# Tuning a minibinder against a seagrass Myb-like protein

The target is a Myb-like domain-containing protein from Zostera marina: MSRFTRSRIIPDWSLHEMLTLILEIDAVYDEHGSNTISSHQKWNIIADHLIALNICRNSFQCRGKWDSLLFEYRVIKDWESRSRYQTASTSRSNGDDSYWCLKADKRKDLKLPIEFNRELFGLIEGFVIKRSSKPKIT

The starting design is a helical minibinder of 65 residues: NEALELLIEILRRFEPLGSVAIMIYAHSIIRMMRKNAGGSSEEDIRKLIKKLKELIEEEEKKASQ

Predicted complex (target, then binder):
């Protein structure tokens, strides 16, 4: 068995780190709005806040992780909407079709994120809803 | 600031429990501390820290089950 022999392993974000990231993003966006400072400045502040909380991730790592989380969030959100919409059209899986009820093997077959924490999803959803109802206000 | 150091210690110490409720509450206190620099809400922050300590004790009790 030939394992990866030259992967530059950057530690994956723990749940604690990801929850901290979204909480800090929410705080900075609430304080500064969409247009009060540059995107670059916002990510530097977010990274500084994480460092102060002993999470050593730079602004590029924070931004990259957030983009990845948003992408996976949207994939799951789209699945949840389609599953609800399609309940009558095909034979049903006898569990729920909800992402949260699918096993990892099934998620992989359906090209969904294999793992995603439910509480993290809820925090991201709250962030997205807050900003989608007021996209151009401040 | 002794209150901020306590909060960081709580977050670090109880991270393995994975309690999202503790994290959310601790971060709301941290956010309030940043907004109210100058100590005008020190009493409010102290009350929230006391409540956080109670939440932690509840989570520790569950984890030892």
């Amino acid at each position: 068995m030939s394992r990866f022999t030259r992967s530059r392993i950057i530690p994956d974000w723990s749940l604690h780190e990801m929850l901290t990231l979204i909480l800090e993003i929410d705080a900075v966006y609430d304080e500064h709005g969409s247009n009060t400072i540059s995107s670059h400045q916002k990510w530097n502040i977010i990274a500084d806040h994480l460092i102060a909380l002993n999470i050593c991730r730079n602004s590029f790592q924070c931004r990259g992780k957030w983009d990845s989380l948003l992408f996976e969030y949207r994939v799951i959100k789209d699945w949840e909407s389609r599953s609800r919409y399609q309940t009558a059209s095909t034979s049903r899986s006898n569990g729920d079709d909800s992402y949260w009820c699918l096993k990892a093997d099934k998620r992989k077959d359906l090209k969904l994120p294999i793992e995603f924490n439910r509480e993290l999803f809820g925090l991201i959803e709250g962030f997205v809803i807050k900003r989608s109802s007021k996209p151009k206000i401040t | 600031n002794e209150a901020l150091e306590l909060l960081i210690e709580i977050l670090r110490r109880f991270e393995p429990l994975g309690s999202v409720a503790i994290m959310i509450y601790a971060h709301s206190i941290i956010r309030m501390m940043r907004k109210n620099a100058g100590g005008s809400s020190e009493e409010d922050i102290r009350k929230l820290i006391k409540k956080l300590k109670e939440l932690i004790e509840e989570e520790e009790k569950k984890a030892s089950q």

The site on the target is largely helical and mixes hydrophobic and acidic surfaces. The binder's second helix does most of the touching. Its V20 rests against target E119, M23 against target H16 and L19, and H27 against target T20 and L23. Farther along, binder R31 and R34 meet the target's acidic E24, D26 and D30. From the binder's first helix, I8 reaches target L53 and E15 reaches target H16.

Every structure and outcome here reflects how a computer model sees the interface, and none comes from a lab measurement. Each mutant is made from, and compared with, the best design so far, called the working design.

## I30F

Binder I30, in helix 2, only grazes target L53. With phenylalanine there, the mutant is a far poorer predicted binder. The model can no longer place it on the target with confidence, perhaps because a rigid ring needs more room than this spot offers.

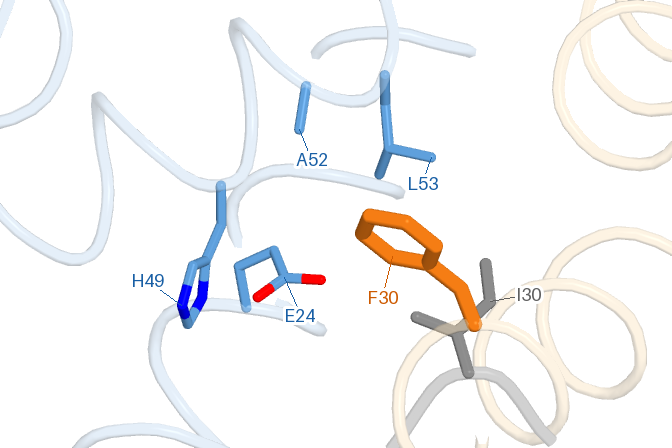
I30F, with the old side chain in gray, the new one in orange, and target E24, H49, A52 and L53 in blue. Only one of the repeated predictions is pictured each time, with dashes for its possible hydrogen bonds; some don't hold up in repeat predictions, and the text doesn't count them.

## I8V

This change trims one carbon from binder I8, which leans on target L53. It is predicted to be tolerated, but brings no gain and is not kept. Valine still reaches the same leucine, so the extra carbon seems dispensable.

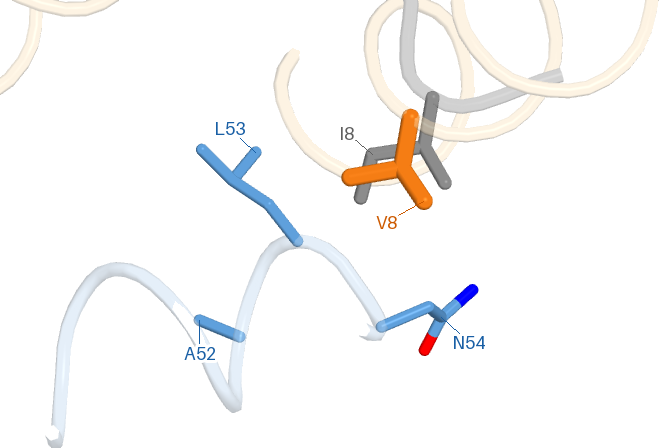
I8V beside target A52, L53 and N54.

## R31Y and R34S

Two binder arginines change together. R31 forms salt bridges with target D26 and D30 and lies against A27, while R34 pairs with target E24 and hydrogen-bonds to H49. The double change is predicted to be severely damaging, and no reliable pose emerges. Removing positive charges opposite an acidic patch is the likely cause, though this mutant cannot apportion the blame.

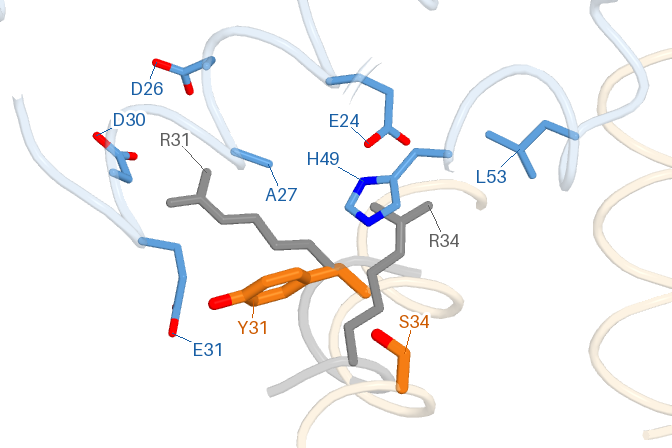
R31Y and R34S laid onto the earlier pose, near target E24, D26, D30 and H49.

## R34Q

Here only binder R34, the partner of target E24 and H49, is replaced. Glutamine makes a much poorer predicted binder, again with no dependable placement. It can hydrogen-bond, but it is shorter and neutral, which suggests that the position needs arginine's charge, its reach or both.

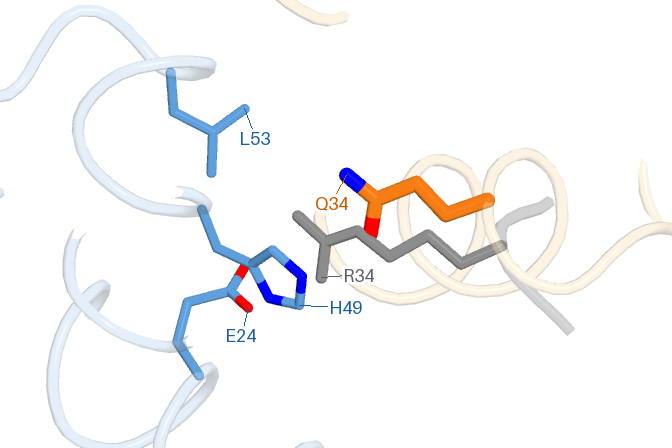
R34Q laid onto the earlier pose, with target E24, H49 and L53.

## E15D

Binder E15 lies against target H16, and aspartate shortens it while keeping the charge. Predicted binding is about unchanged, so glutamate stays. The contact with target H16 survives, and binder H27 picks up a hydrogen bond to target E24 without evident benefit. Either acid appears to serve.

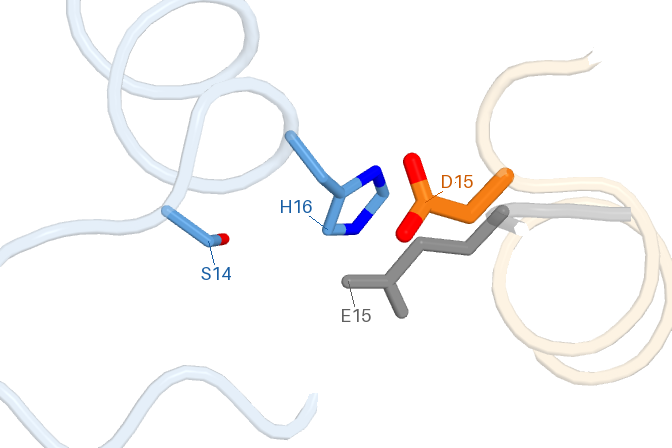
E15D next to target S14 and H16.

## I30E

This mutant puts an acid in place of binder I30, at the edge of target L53. The change is predicted to be highly damaging, and the binder's position becomes uncertain. A carboxylate plausibly sits badly between a leucine and the target's acidic E24. Together with I30F, this points to a need for a modestly sized hydrophobic residue.

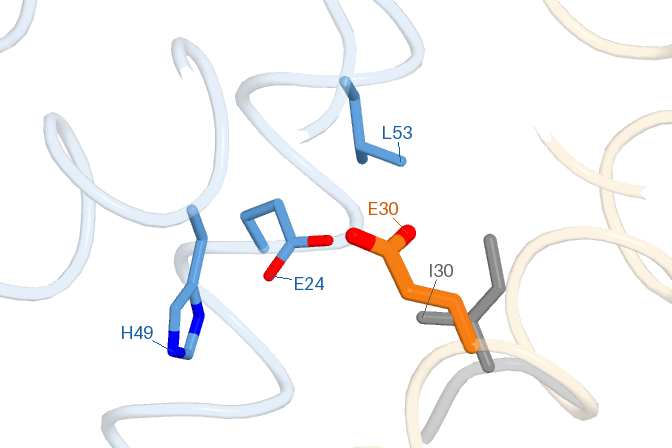
I30E laid onto the earlier pose, with target E24, H49 and L53.

## A3L

Binder A3, early in helix 1, has no lasting contact with the target. Swapping it for leucine gives a better predicted binder, which becomes the working design. Leucine makes no steady contact either, so the interface does not explain the gain. It may improve packing within the binder.

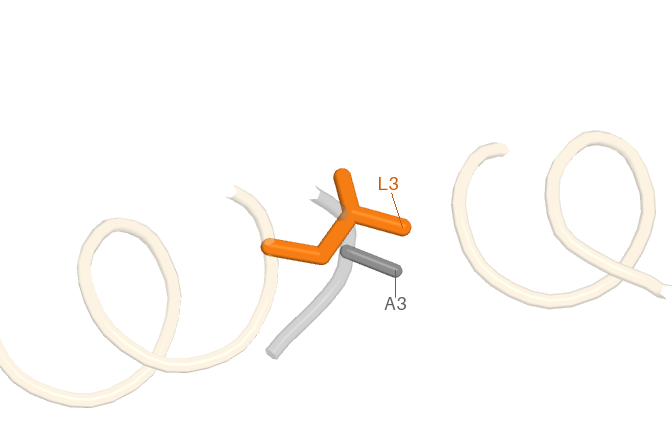
A3L, with no target residue close enough to be drawn.

## E15I and M23L

In the working design, binder E15 touches target H16, while M23 spreads across target H16, L19, T20 and L23. Replacing them with isoleucine and leucine is predicted to be damaging.

The isoleucine still meets target H16, but the new leucine holds only target L19 and L23, and binder H27 loses touch with target T20. Long, flexible methionine may follow this surface better than a branched residue can, although either change could be responsible.

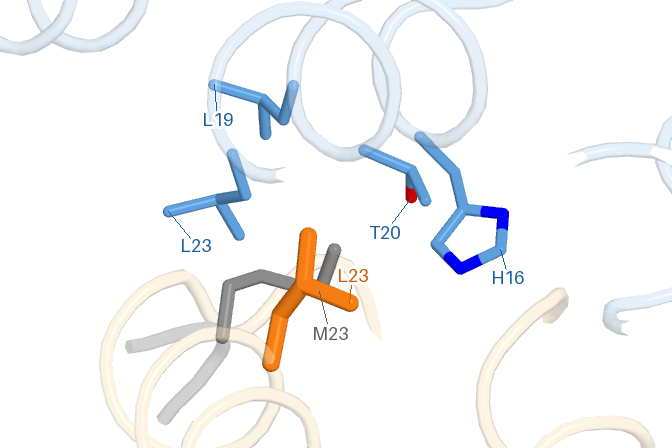
M23L among target H16, L19, T20 and L23.

## I8Y and V20I

Both changes add bulk: binder I8 sits on target L53, and binder V20 on target E119. The result is a poorer predicted binder.

The interface nevertheless gains contacts. Tyrosine adds target A52, isoleucine adds target L19, binder L11 reaches target L53, and binder R12 touches target N54 and hydrogen-bonds to the backbone of A52. Meanwhile binder H27 lets go of target T20. The added bulk may shift how the helices sit, and more contact need not mean a better fit.

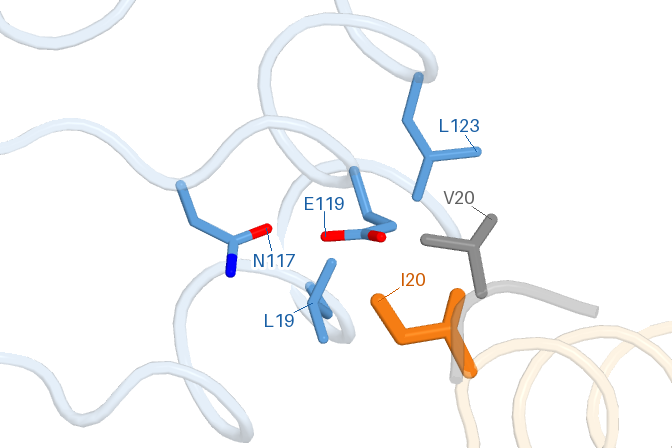
V20I with target L19, N117, E119 and L123.

## S19E and V20F

Binder S19 lies in the loop before helix 2, with no steady target contact, and its neighbor V20 touches target E119. Glutamate and phenylalanine at these positions are predicted to be very damaging.

The ring reaches target L19 and L123 as well as E119, while the glutamate finds no partner. Binder I24 gains contact with target L23 and binder H27 hydrogen-bonds to target T20, but binder R34 loses its hydrogen bond to target H49. The ring might tilt the helix, or the loop might miss its serine.

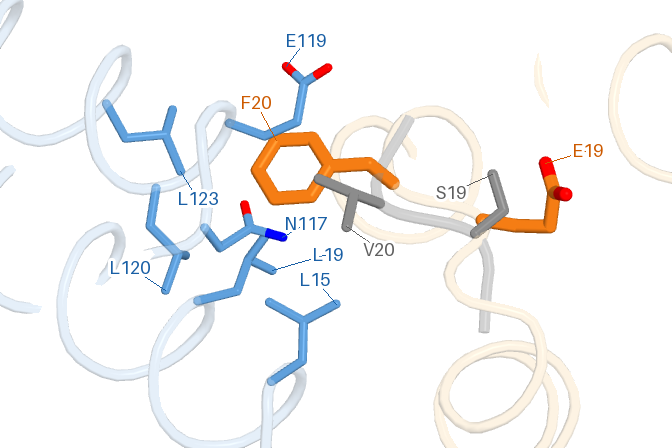
V20F and S19E, with the old binder laid onto the new pose, near target L19, E119 and L123.

## S19A

Now binder S19, which has no steady hold on the target, changes alone and loses just its hydroxyl. This mutant is a far poorer predicted binder. Alanine has no steady target contact either, so the contacts offer no explanation. A serine just before a helix often caps it by hydrogen-bonding to the backbone, and losing such a role would fit both mutants at this position.

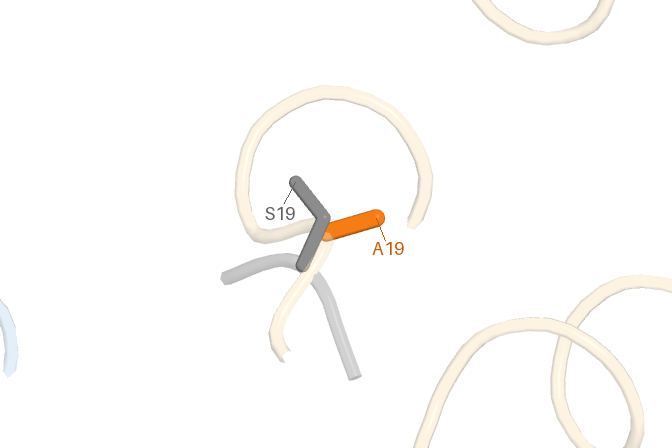
S19A, with the old binder laid onto the new pose and no target residue near enough to draw.

## A37P and I56A

Binder A37 is in the loop after helix 2 and I56 is in helix 3, and neither consistently touches the target. Proline and alanine here are predicted to be strongly advantageous, and both join A3L in the working design.

The new residues also lack steady target contacts, which leaves the gain unexplained. Proline might stiffen the loop, or the smaller alanine might let the helices settle differently. Neither change is tested alone, so the credit belongs to the pair.

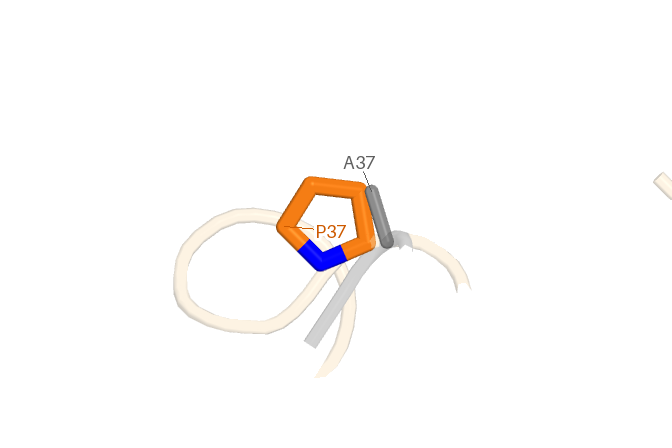
A37P, with no target residue within drawing distance.

## E15I

Isoleucine again replaces binder E15 beside target H16, this time alone. The mutant is a poorer predicted binder, even though it still touches the histidine. Since aspartate is tolerated, an acidic or polar group probably suits this spot better than a hydrocarbon. This change may also account for some or all of the loss seen with M23L.

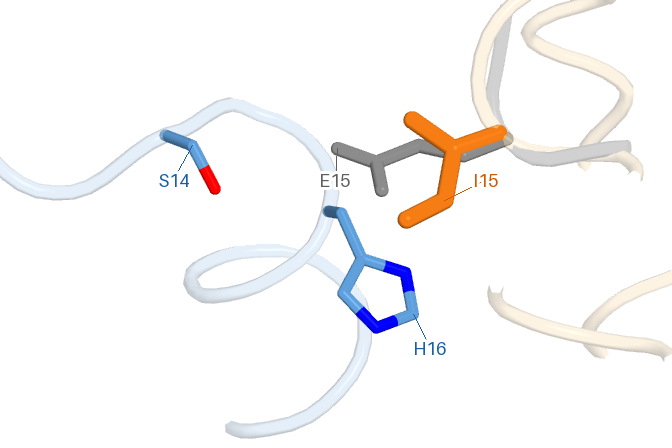
E15I alongside target S14 and H16.

## H27Y and R34H

Binder H27 now nestles against target T20, L23 and E24, with a hydrogen bond to E24. Binder R34 forms a salt bridge to that same glutamate and rests on target H49. Changing both is predicted to be severely damaging, and the model settles on no trustworthy pose.

Histidine is short and mostly neutral, so it probably fails at position 34 as glutamine does. Tyrosine may add crowding, but its own effect is unknown.

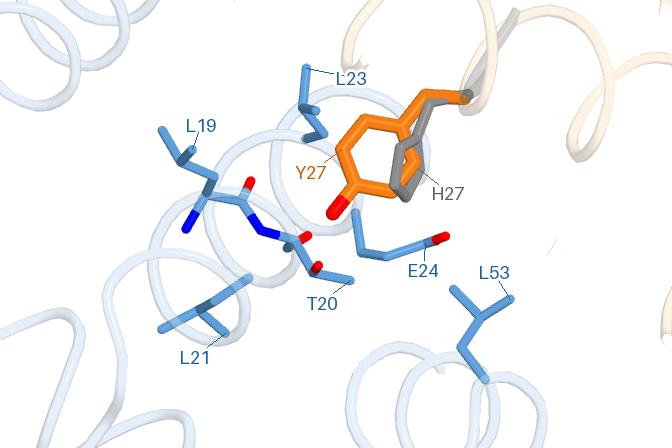
H27Y laid onto the earlier pose, with target T20, L23 and E24.

## L4E and L11M

These two leucines in binder helix 1 lie at the rim of the interface, L4 skimming target A52 and L53, and L11 brushing target H16. With glutamate and methionine in their places, the design is a poorer predicted binder.

The glutamate has no steady target contact, and the methionine stays marginal. Binder M23 also loses target L23, and binder H27 loses its hydrogen bond to target E24. One or both leucines may help to seat helix 2.

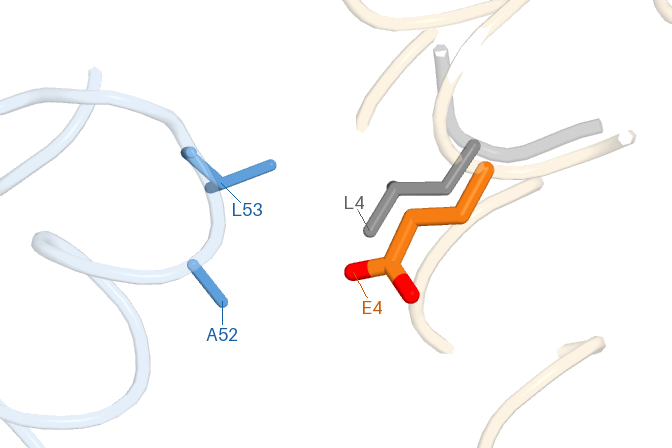
L4E near target A52 and L53.

## I10L and E15I

This mutant combines a change at binder I10, which has no regular target contact, with isoleucine for E15, next to target H16. The pair is predicted to be heavily damaging. The new leucine finds no target partner and the histidine contact remains, so the contacts do not explain it. The loss exceeds that from E15I alone, hinting that I10L disturbs the binder's own packing.

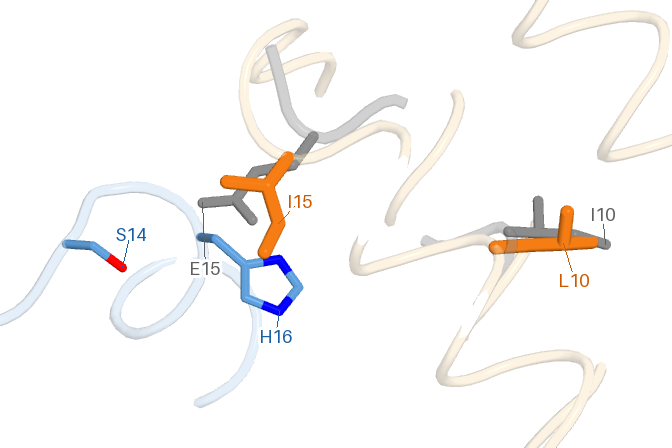
E15I and I10L, with target S14 and H16.

## G18E

Binder G18, in the loop before helix 2, makes only glancing contact with target E119. Glutamate is predicted to be tolerated, with no advantage, and is not carried forward. It rests on target L15, and binder V20 gains target L123. The loop seems to have room for a side chain here, but little to gain from one.

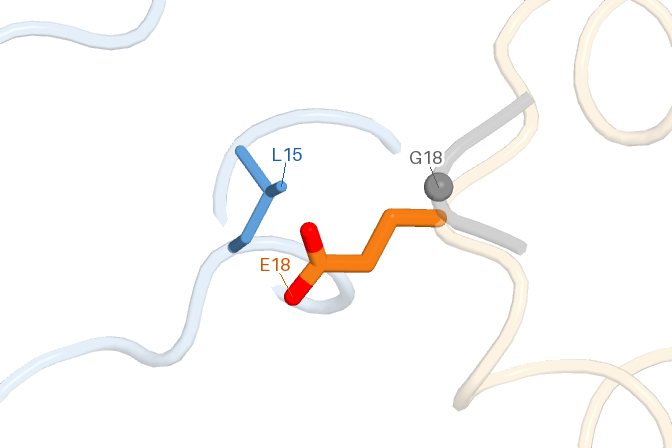
G18E beside target L15.

## The design with A3L, A37P and I56A

The best design overall carries A3L, A37P and I56A: NELLELLIEILRRFEPLGSVAIMIYAHSIIRMMRKNPGGSSEEDIRKLIKKLKELAEEEEKKASQ

It is a far better predicted binder than the starting design, and its interface is modelled with confidence. None of the changed residues steadily touches the target, so they probably act through the binder's own structure.

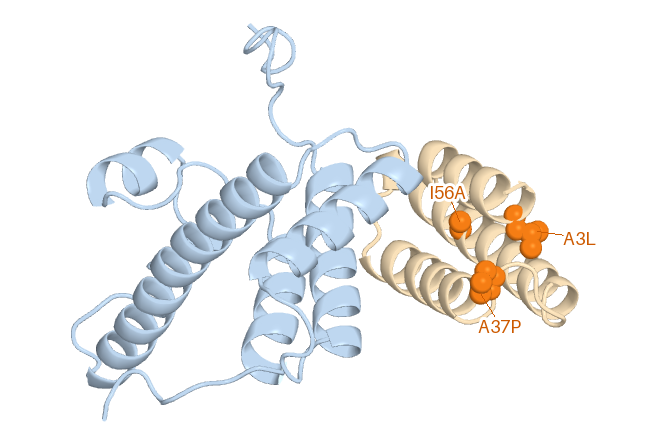
The final complex, with the target in pale blue, the binder in pale orange, and the side chains changed by A3L, A37P and I56A as orange spheres.

## What this target wants

The predictions favor a helix that meets the target's leucines with hydrophobic side chains and its acids with positive ones. At one end, binder V20 and M23 cover target L19 and its surroundings. In the middle, binder H27 hydrogen-bonds to target E24. At the other end, binder R31 pairs with target D26 and D30, and binder R34 with target E24. Among these, the case for arginine at 34 is the clearest, because the others are changed only in pairs.

Against target L53, the predictions favor aliphatic residues: isoleucine or valine at binder position 8, and isoleucine over a ring or an acid at 30. Beside target H16, they prefer glutamate or aspartate to isoleucine at binder position 15.

They argue against removing the charge opposite the acidic patch, adding bulk merely to gain contacts, and treating binder S19 as free to change because it lacks a target partner. What they reward is keeping the contact residues while adjusting the scaffold behind them.